User: The target is a response regulator from Gracilimonas, possibly just one domain of it.

Target sequence: MMSSKPVILYIDDEHINLFLFGRLMDKYFEVLTASSGPEGLRKLDEHPEIKVVITDLRMPKMDGLEFVEKAKSKFNDRPYLILSGFEKSDEVKEAIDEGLVQEYIQKPYSSEVVANRILESIPS

Starting minibinder: SLERRLERILEALQVRISAVLERIREARAEGDEEEEAKAAAERRRLIRILFYLVYIYDRVRAANSQ

Predicted structure:
Amino acid sequence: MMSSKPVILYIDDEHINLFLFGRLMDKYFEVLTASSGPEGLRKLDEHPEIKVVITDLRMPKMDGLEFVEKAKSKFNDRPYLILSGFEKSDEVKEAIDEGLVQEYIQKPYSSEVVANRILESIPS
Amino acid sequence: SLERRLERILEALQVRISAVLERIREARAEGDEEEEAKAAAERRRLIRILFYLVYIYDRVRAANSQ
């Protein structure tokens, strides 16, 4: 029987961040990872079961906001969250106000806090 | 609990590894080879510690699930 844990996707260009996020979150979620925006888009194509998408903001070539714009244009039935070590920019504030990004989580957070925020983002 | 203490340590270590990565990027952009090498060595050390702590964390989690 497949796990009943919600499936989530985390995108971050730092492989050590992908590794640690997976290890800290796997008791709450089935965690898929991608190391770039384009890889994240491919994962969304391949895995319709993904319930929540979490992306780092600053990534080479395709940053987190550009990723969310592209992903949401095709996969608009699930929430997109940003997890970033930087303060929320005006551009990010606008994205939240417009509903493009459901939530912005500033690092550092404890893994329990992040997991609860992700769980709360899943539509009932 | 030991599991939760390890999680706090891993989370703090992640922040520190990310900060050192930013030092590497800044040193590289400025052409400061000495600082780049010093920060890179620190990052490698911290990553080794992180992998070791994750190994311990996995064993602690397995023990707690029994």
């Amino acid at each position: 029987m497949m796990s009943s844990k919600p499936v989530i996707l985390y995108i971050d260009d730092e492989h050590i961040n992908l590794f640690l996020f997976g290890r800290l979150m796997d008791k709450y979620f089935e965690v898929l990872t991608a190391s770039s925006g384009p890889e994240g888009l491919r994962k969304l194509d391949e895995h319709p079961e993904i319930k929540v998408v979490i992306t780092d903001l600053r990534m080479p070539k395709m940053d987190g906001l550009e990723f969310v714009e592209k992903a949401k244009s095709k996969f608009n039935d699930r929430p997109y969250l940003i997890l970033s070590g930087f303060e929320k920019s005006d551009e990010v504030k606008e994205a939240i106000d417009e509903g493009l990004v459901q939530e912005y989580i500033q690092k550092p957070y404890s893994s329990e806090v992040v997991a609860n925020r992700i769980l709360e983002s899943i539509p009932s | 609990s030991l599991e939760r203490r390890l999680e706090r340590i891993l989370e703090a270590l992640q922040v520190r590894i990310s900060a050192v990565l930013e030092r590497i990027r800044e040193a590289r952009a400025e052409g400061d080879e000495e600082e780049e090498a010093k920060a890179a060595a620190e990052r490698r050390r911290l990553i080794r510690i992180l992998f070791y702590l994750v190994y311990i964390y996995d064993r602690v989690r397995a023990a707690n699930s029994q």

Every structure and binding outcome here is a prediction from a modelled interface, not a measurement.

What happens with Leu10→Tyr + Leu50→Lys in the binder?

Expert: The variant scores far below the start, with no reliable placement on the target. Originally, Leu10 rests on target Leu20, and Leu50 on target Ile16 and Phe19. Bulkier tyrosine or charged lysine may suit that oily surface poorly.

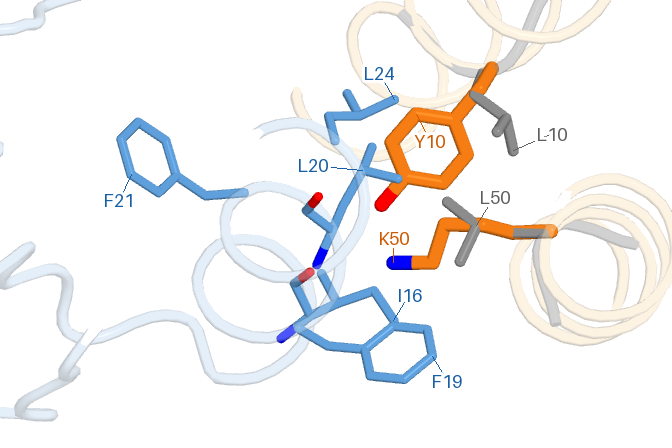
Leu10→Tyr + Leu50→Lys laid onto the starting pose, with old side chains gray, new ones orange and target residues, including Ile16, Phe19 and Leu20, blue. Each close-up shows one of several predicted models, with close polar atoms joined by dashes; a bond that most other predictions lack is treated as absent in the text.

User: And Arg8→Tyr + Ile17→Ala + Leu50→Ile + Val54→Ala?

Expert: The modelled interface deteriorates. Tyr8 gives up a salt bridge to target Glu112, Ile50 trades target Phe19 for Leu20, and little Ala54 no longer reaches target Arg23. Lost charge pairing and thinner packing could both contribute.

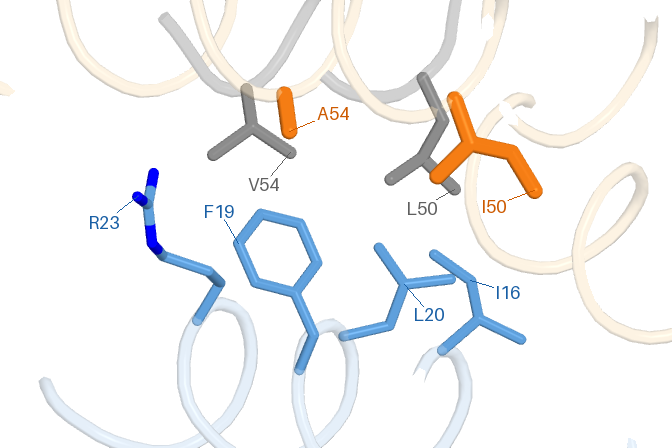
Leu50→Ile + Val54→Ala beside target Ile16, Phe19, Leu20 and Arg23.

User: How about Glu22→Arg + Asp58→Glu?

Expert: This scores above the start and becomes the working design. Position 22 makes no lasting contact either way. Glu58 keeps the salt bridge to target Arg23, perhaps more comfortably given its longer reach, and binder Arg61 gains contact with target Lys27.

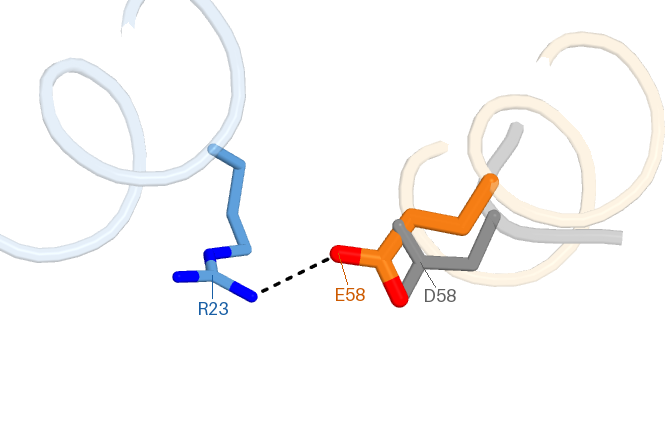
Asp58→Glu beside target Arg23.

User: What about Arg4→Tyr + Leu10→Ile + Glu11→Gln + Arg25→Met?

Expert: It is predicted to bind more weakly than the working design. Gln11 finds target Pro108 and Tyr109, and Ile10 still touches target Leu20. However, removing the arginines breaks salt bridges to target Glu112 and Asp13, a plausible cost.

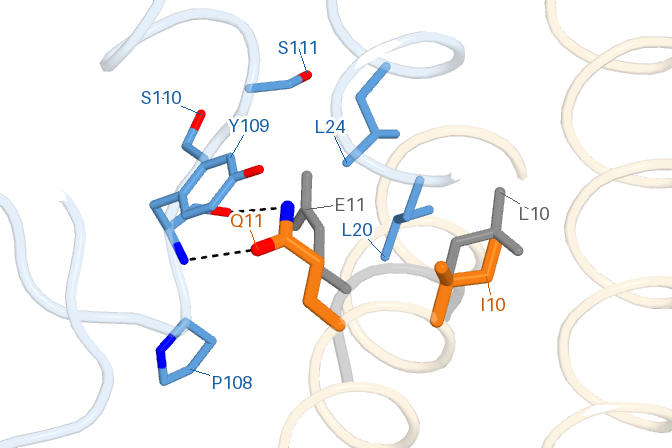
Leu10→Ile + Glu11→Gln near target Leu20, Pro108 and Tyr109.

User: Leu10→Ile + Ser18→Gly + Leu50→Phe + Arg61→Leu?

Expert: Together they are predicted to be very damaging. Phe50 adds contact with target Leu20, but Gly18 loses a hydrogen bond to target Glu14 and may loosen the first helix. Leu61 cannot replace arginine's bonds to target Asp26 and the Arg23 backbone.

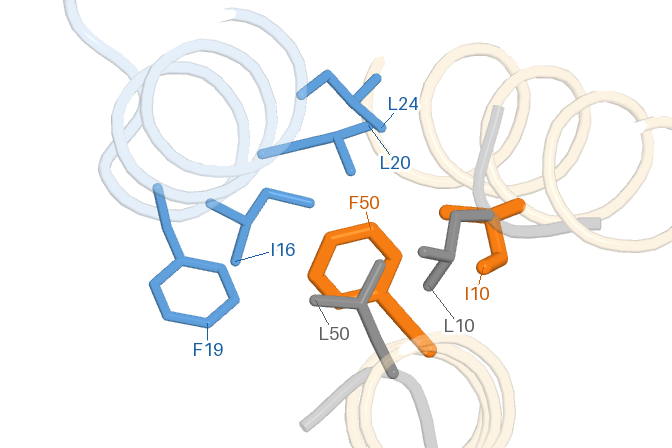
Leu10→Ile + Leu50→Phe beside target Ile16, Phe19 and Leu20.

User: What does Leu10→Arg + Glu58→Arg do?

Expert: The modelled interface deteriorates sharply, and the binder shifts. Arg10 leaves target Leu20 for Leu24 and the Tyr109 backbone. Arg58 pairs with target Asp26 but puts a positive charge beside target Arg23, probably a poor exchange for an acid.

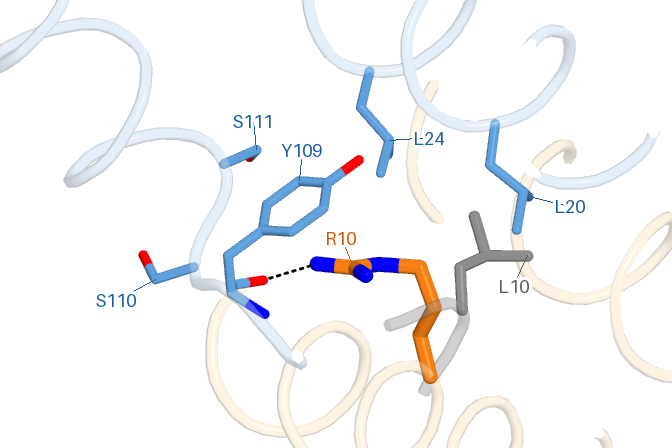
Leu10→Arg near target Leu20, Leu24 and Tyr109.

User: And Leu10→Ile + Arg43→Met + Glu58→Pro + Arg61→His?

Expert: This scores below the working design. The binder moves, taking position 10 from target Leu20 to Arg23 and Leu24. Salt bridges from positions 58 and 61 to target Arg23 and Asp26 disappear, and proline may distort the second helix.

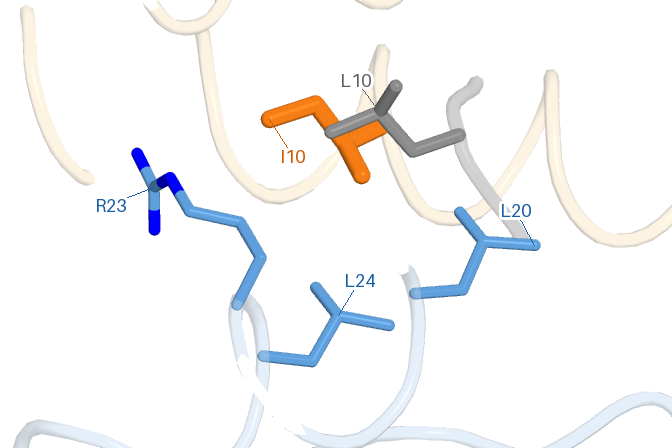
Leu10→Ile near target Leu20, Arg23 and Leu24.

User: How does Arg4→Lys + Gln14→Ser + Val54→Met fare?

Expert: It is predicted to bind much more weakly. Lys4 still pairs with target Glu112, and Met54 adds target Leu20. Ser14 keeps a hydrogen bond to target Asn17 but loses glutamine's packing against Asn17 and Leu20. These modest changes don't readily explain so large a drop.

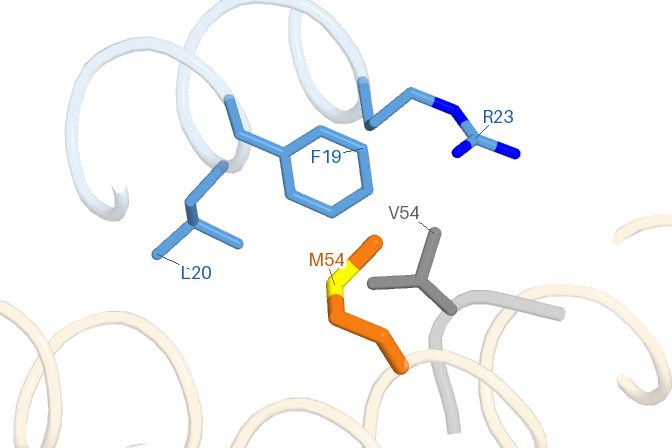
Val54→Met beside target Phe19, Leu20 and Arg23.

User: What about Glu11→Val + Leu21→Ser + Ile24→Val?

Expert: The modelled interface improves, making this the working design. Glu11 hydrogen-bonded to target Ser111 but sat near negative Glu112. Val11 instead nestles against target Pro108 and Tyr109, likely a good match for a nonpolar side chain, while binder Glu7 takes over bonding to Ser111. Ser21 hydrogen-bonds to target Glu14, which leucine merely touched. Position 24 makes no lasting contact.

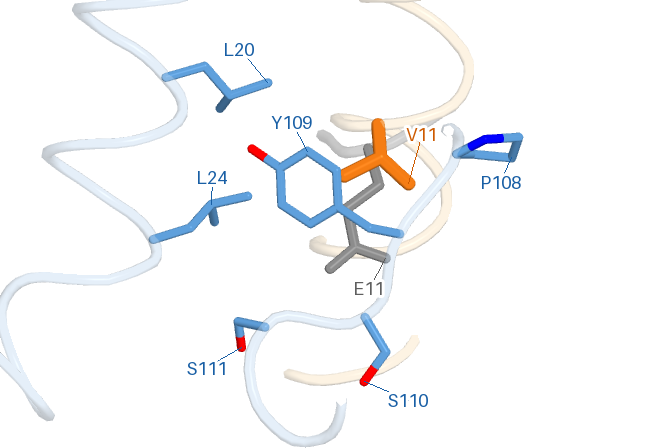
Glu11→Val near target Pro108, Tyr109 and Ser111.

User: Arg4→Lys + Glu26→Arg + Leu50→Phe?

Expert: These are predicted to be tolerated, without gain, so the working design stays. Lys4 restores a salt bridge to target Glu112 that Arg4 no longer holds. Phe50 swaps target Phe19 for Leu20, and position 26 remains unengaged.

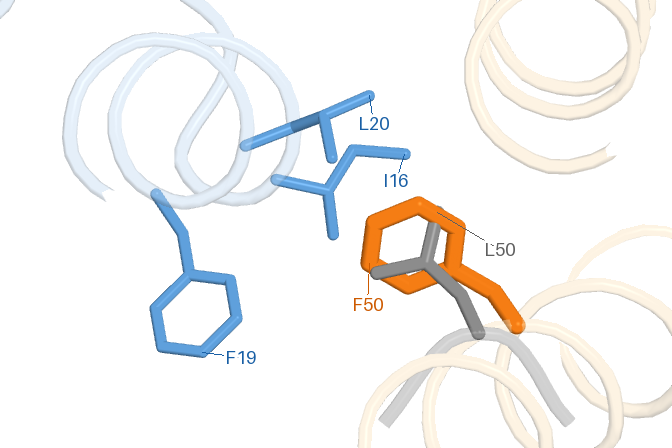
Leu50→Phe beside target Ile16, Phe19 and Leu20.

User: And Val11→Ala + Val54→Leu + Glu58→Arg?

Expert: The combination is predicted to be damaging. Leu54 adds target Leu20, but Ala11 only grazes target Pro108 and Tyr109. Arg58 again reaches target Asp26 while facing the like charge of Arg23. Thinner packing and repulsion may outweigh the gains.

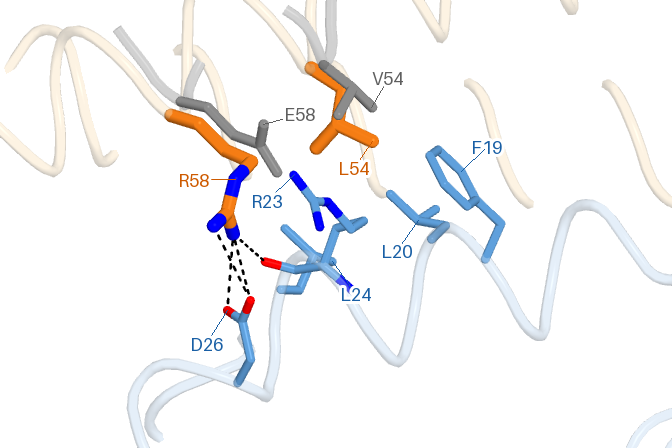
Val54→Leu + Glu58→Arg near target Leu20, Arg23 and Asp26.

User: What happens with Glu3→Phe + Glu7→Arg + Gln14→Asp + Glu58→Pro?

Expert: It scores far below the working design, and its docking is uncertain. The replaced glutamates bonded to target Lys27, Ser111 and Arg23, respectively. Aspartate also brings charge to where Gln14 lay against oily target Leu20. Any of these could matter.

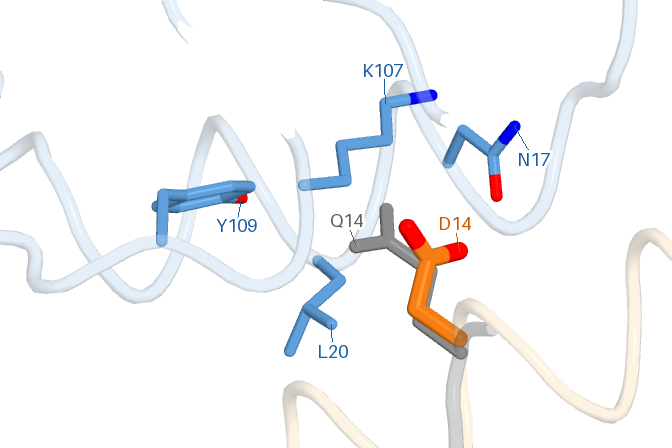
Gln14→Asp laid onto the working design's pose, near target Asn17 and Leu20.

User: How about Glu3→Arg + Gln14→Arg + Ser21→Gly?

Expert: Predicted binding is far weaker, with no dependable binding position. Arg3 might repel its former partner, target Lys27, and Arg14 may fit poorly by target Asn17 and Leu20. Glycine cannot make serine's hydrogen bond to target Glu14.

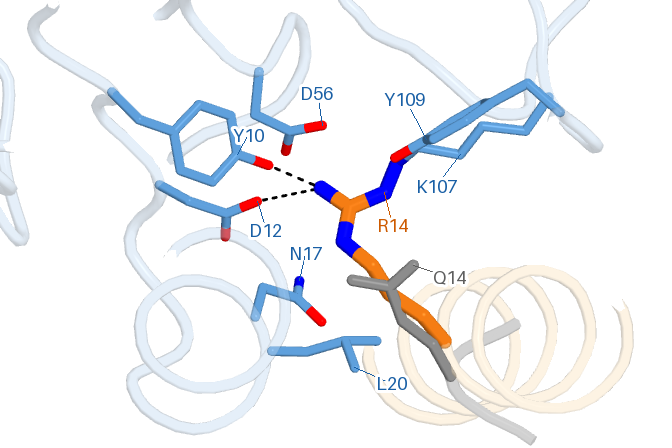
Gln14→Arg near target Asn17, Leu20 and Lys107.

User: Glu3→Asp + Phe51→Trp + Glu58→Pro?

Expert: The modelled interface deteriorates greatly. Salt bridges to target Lys27 and Arg23 vanish. Phe51 sat against target Ile16 and Phe19, whereas tryptophan just brushes Ile16, suggesting the larger ring fits badly or the proline disturbs its helix.

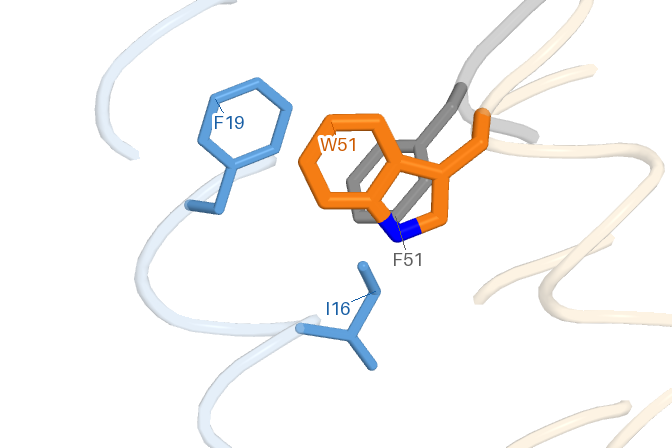
Phe51→Trp beside target Ile16 and Phe19.

User: And Gln14→Val + Leu50→Trp + Glu58→Gln?

Expert: This is predicted to be severely damaging, and no convincing complex emerges. Valine cannot hydrogen-bond to target Asn17 as Gln14 did, and Gln58 lacks the charge to pair with target Arg23. Tryptophan may crowd target Ile16 and Phe19.

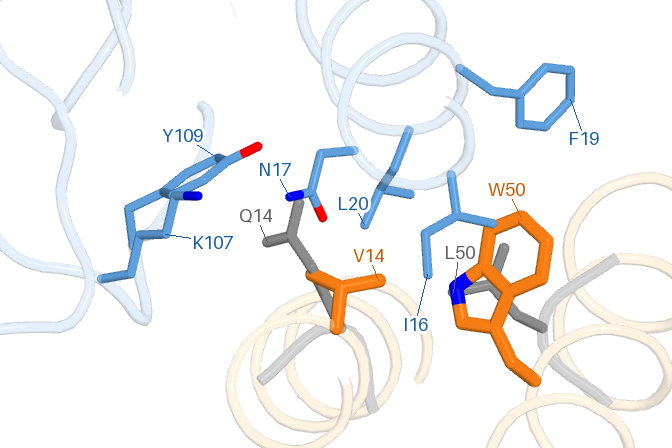
Gln14→Val + Leu50→Trp near target Ile16, Asn17, Phe19 and Leu20.

User: What does Glu7→Tyr + Leu50→His + Phe51→His do?

Expert: It scores far below the working design and cannot be placed with confidence. The edits remove the acid bonding to target Ser111 and put polar rings where two hydrophobic residues covered target Ile16 and Phe19, probably a poor match.

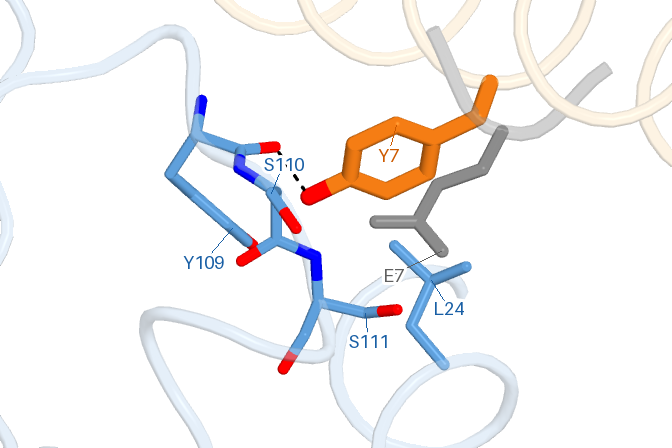
Glu7→Tyr near target Leu24 and Ser111.

User: What about Leu50→Phe + Leu53→Phe?

Expert: It scores about level with the working design, which is retained. Phe50 adds target Leu20 to Ile16 and Phe19, but binder Val54 loses touch with target Arg23. Neither residue at position 53 engages the target.

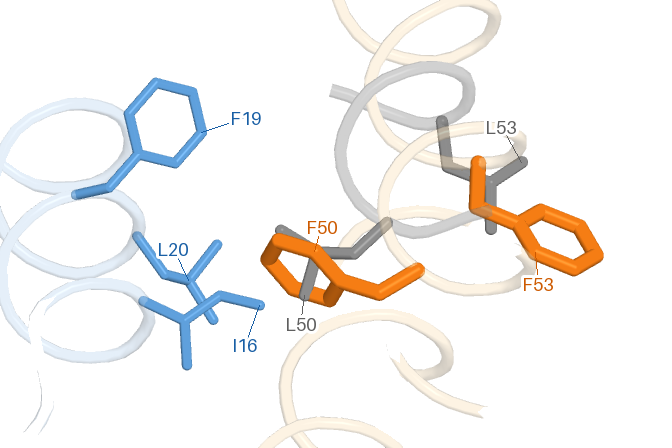
Leu50→Phe + Leu53→Phe with target Ile16, Phe19 and Leu20.

User: And Arg4→Lys + Gln14→Ser + Leu50→Phe + Val54→Met?

Expert: This is predicted to bind more tightly and becomes the working design. Lys4 pairs with target Glu112. Phe50 and Met54 both extend onto target Leu20, which the smaller Ser14 only skims. Binder Arg25 and Arg43 gain salt bridges to target Asp13 and Glu14.

Three of these edits scored far lower earlier, without Phe50 and before the changes at 11, 21 and 24. Their value seems to depend on context: perhaps Phe50 fills space that Gln14 vacates.

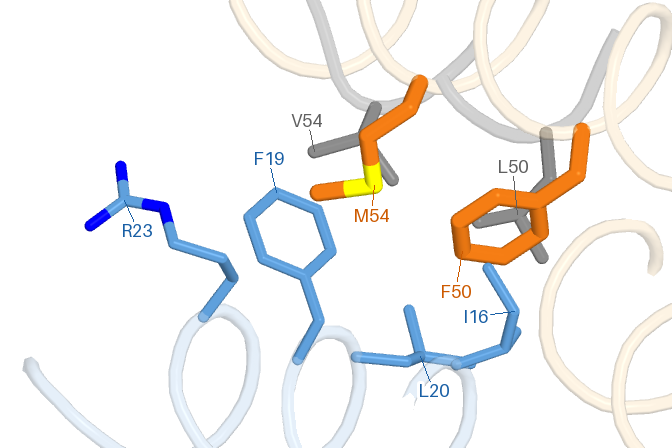
Leu50→Phe + Val54→Met beside target Ile16, Phe19, Leu20 and Arg23.

User: Which design is best overall, and what does this target want?

Expert: That variant, which scores far above the start and has a confidently predicted interface.

Its sequence: SLEKRLERILVALSVRISAVSRRVREARAEGDEEEEAKAAAERRRLIRIFFYLMYIYERVRAANSQ

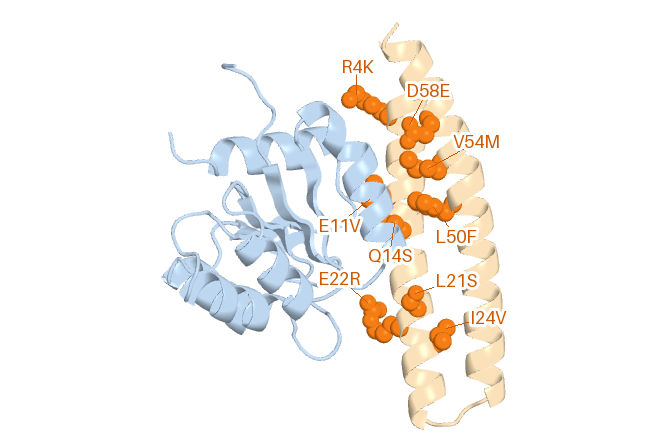
The whole final complex, target pale blue and binder pale orange, with side chains that differ from the start as orange spheres.

The predictions favor a hydrophobic core over target Ile16, Phe19, Leu20 and Leu24, supplied by binder Leu10, Ile47, Phe50, Phe51, Met54 and Tyr57. Position 50 accepts leucine or phenylalanine, and methionine at 54 succeeds alongside Phe50 and Ser14. Nonpolar Val11 and Val15 cover target Pro108.

Around that core, they favor complementary polar groups: binder Glu7 and Ser21 hydrogen-bonding to target Ser111 and Glu14, Glu58 opposite target Arg23, and positive residues at 4, 25, 43 and 61 facing target Glu112, Asp13, Glu14 and Asp26, respectively.

Because edits came in groups, individual blame is uncertain. Still, the predictions argue against replacing Leu10, Glu7 or Arg61, putting polar residues or tryptophan at 50 or 51, adding charge at 14, removing the acid at 58, or placing proline or glycine within the helices.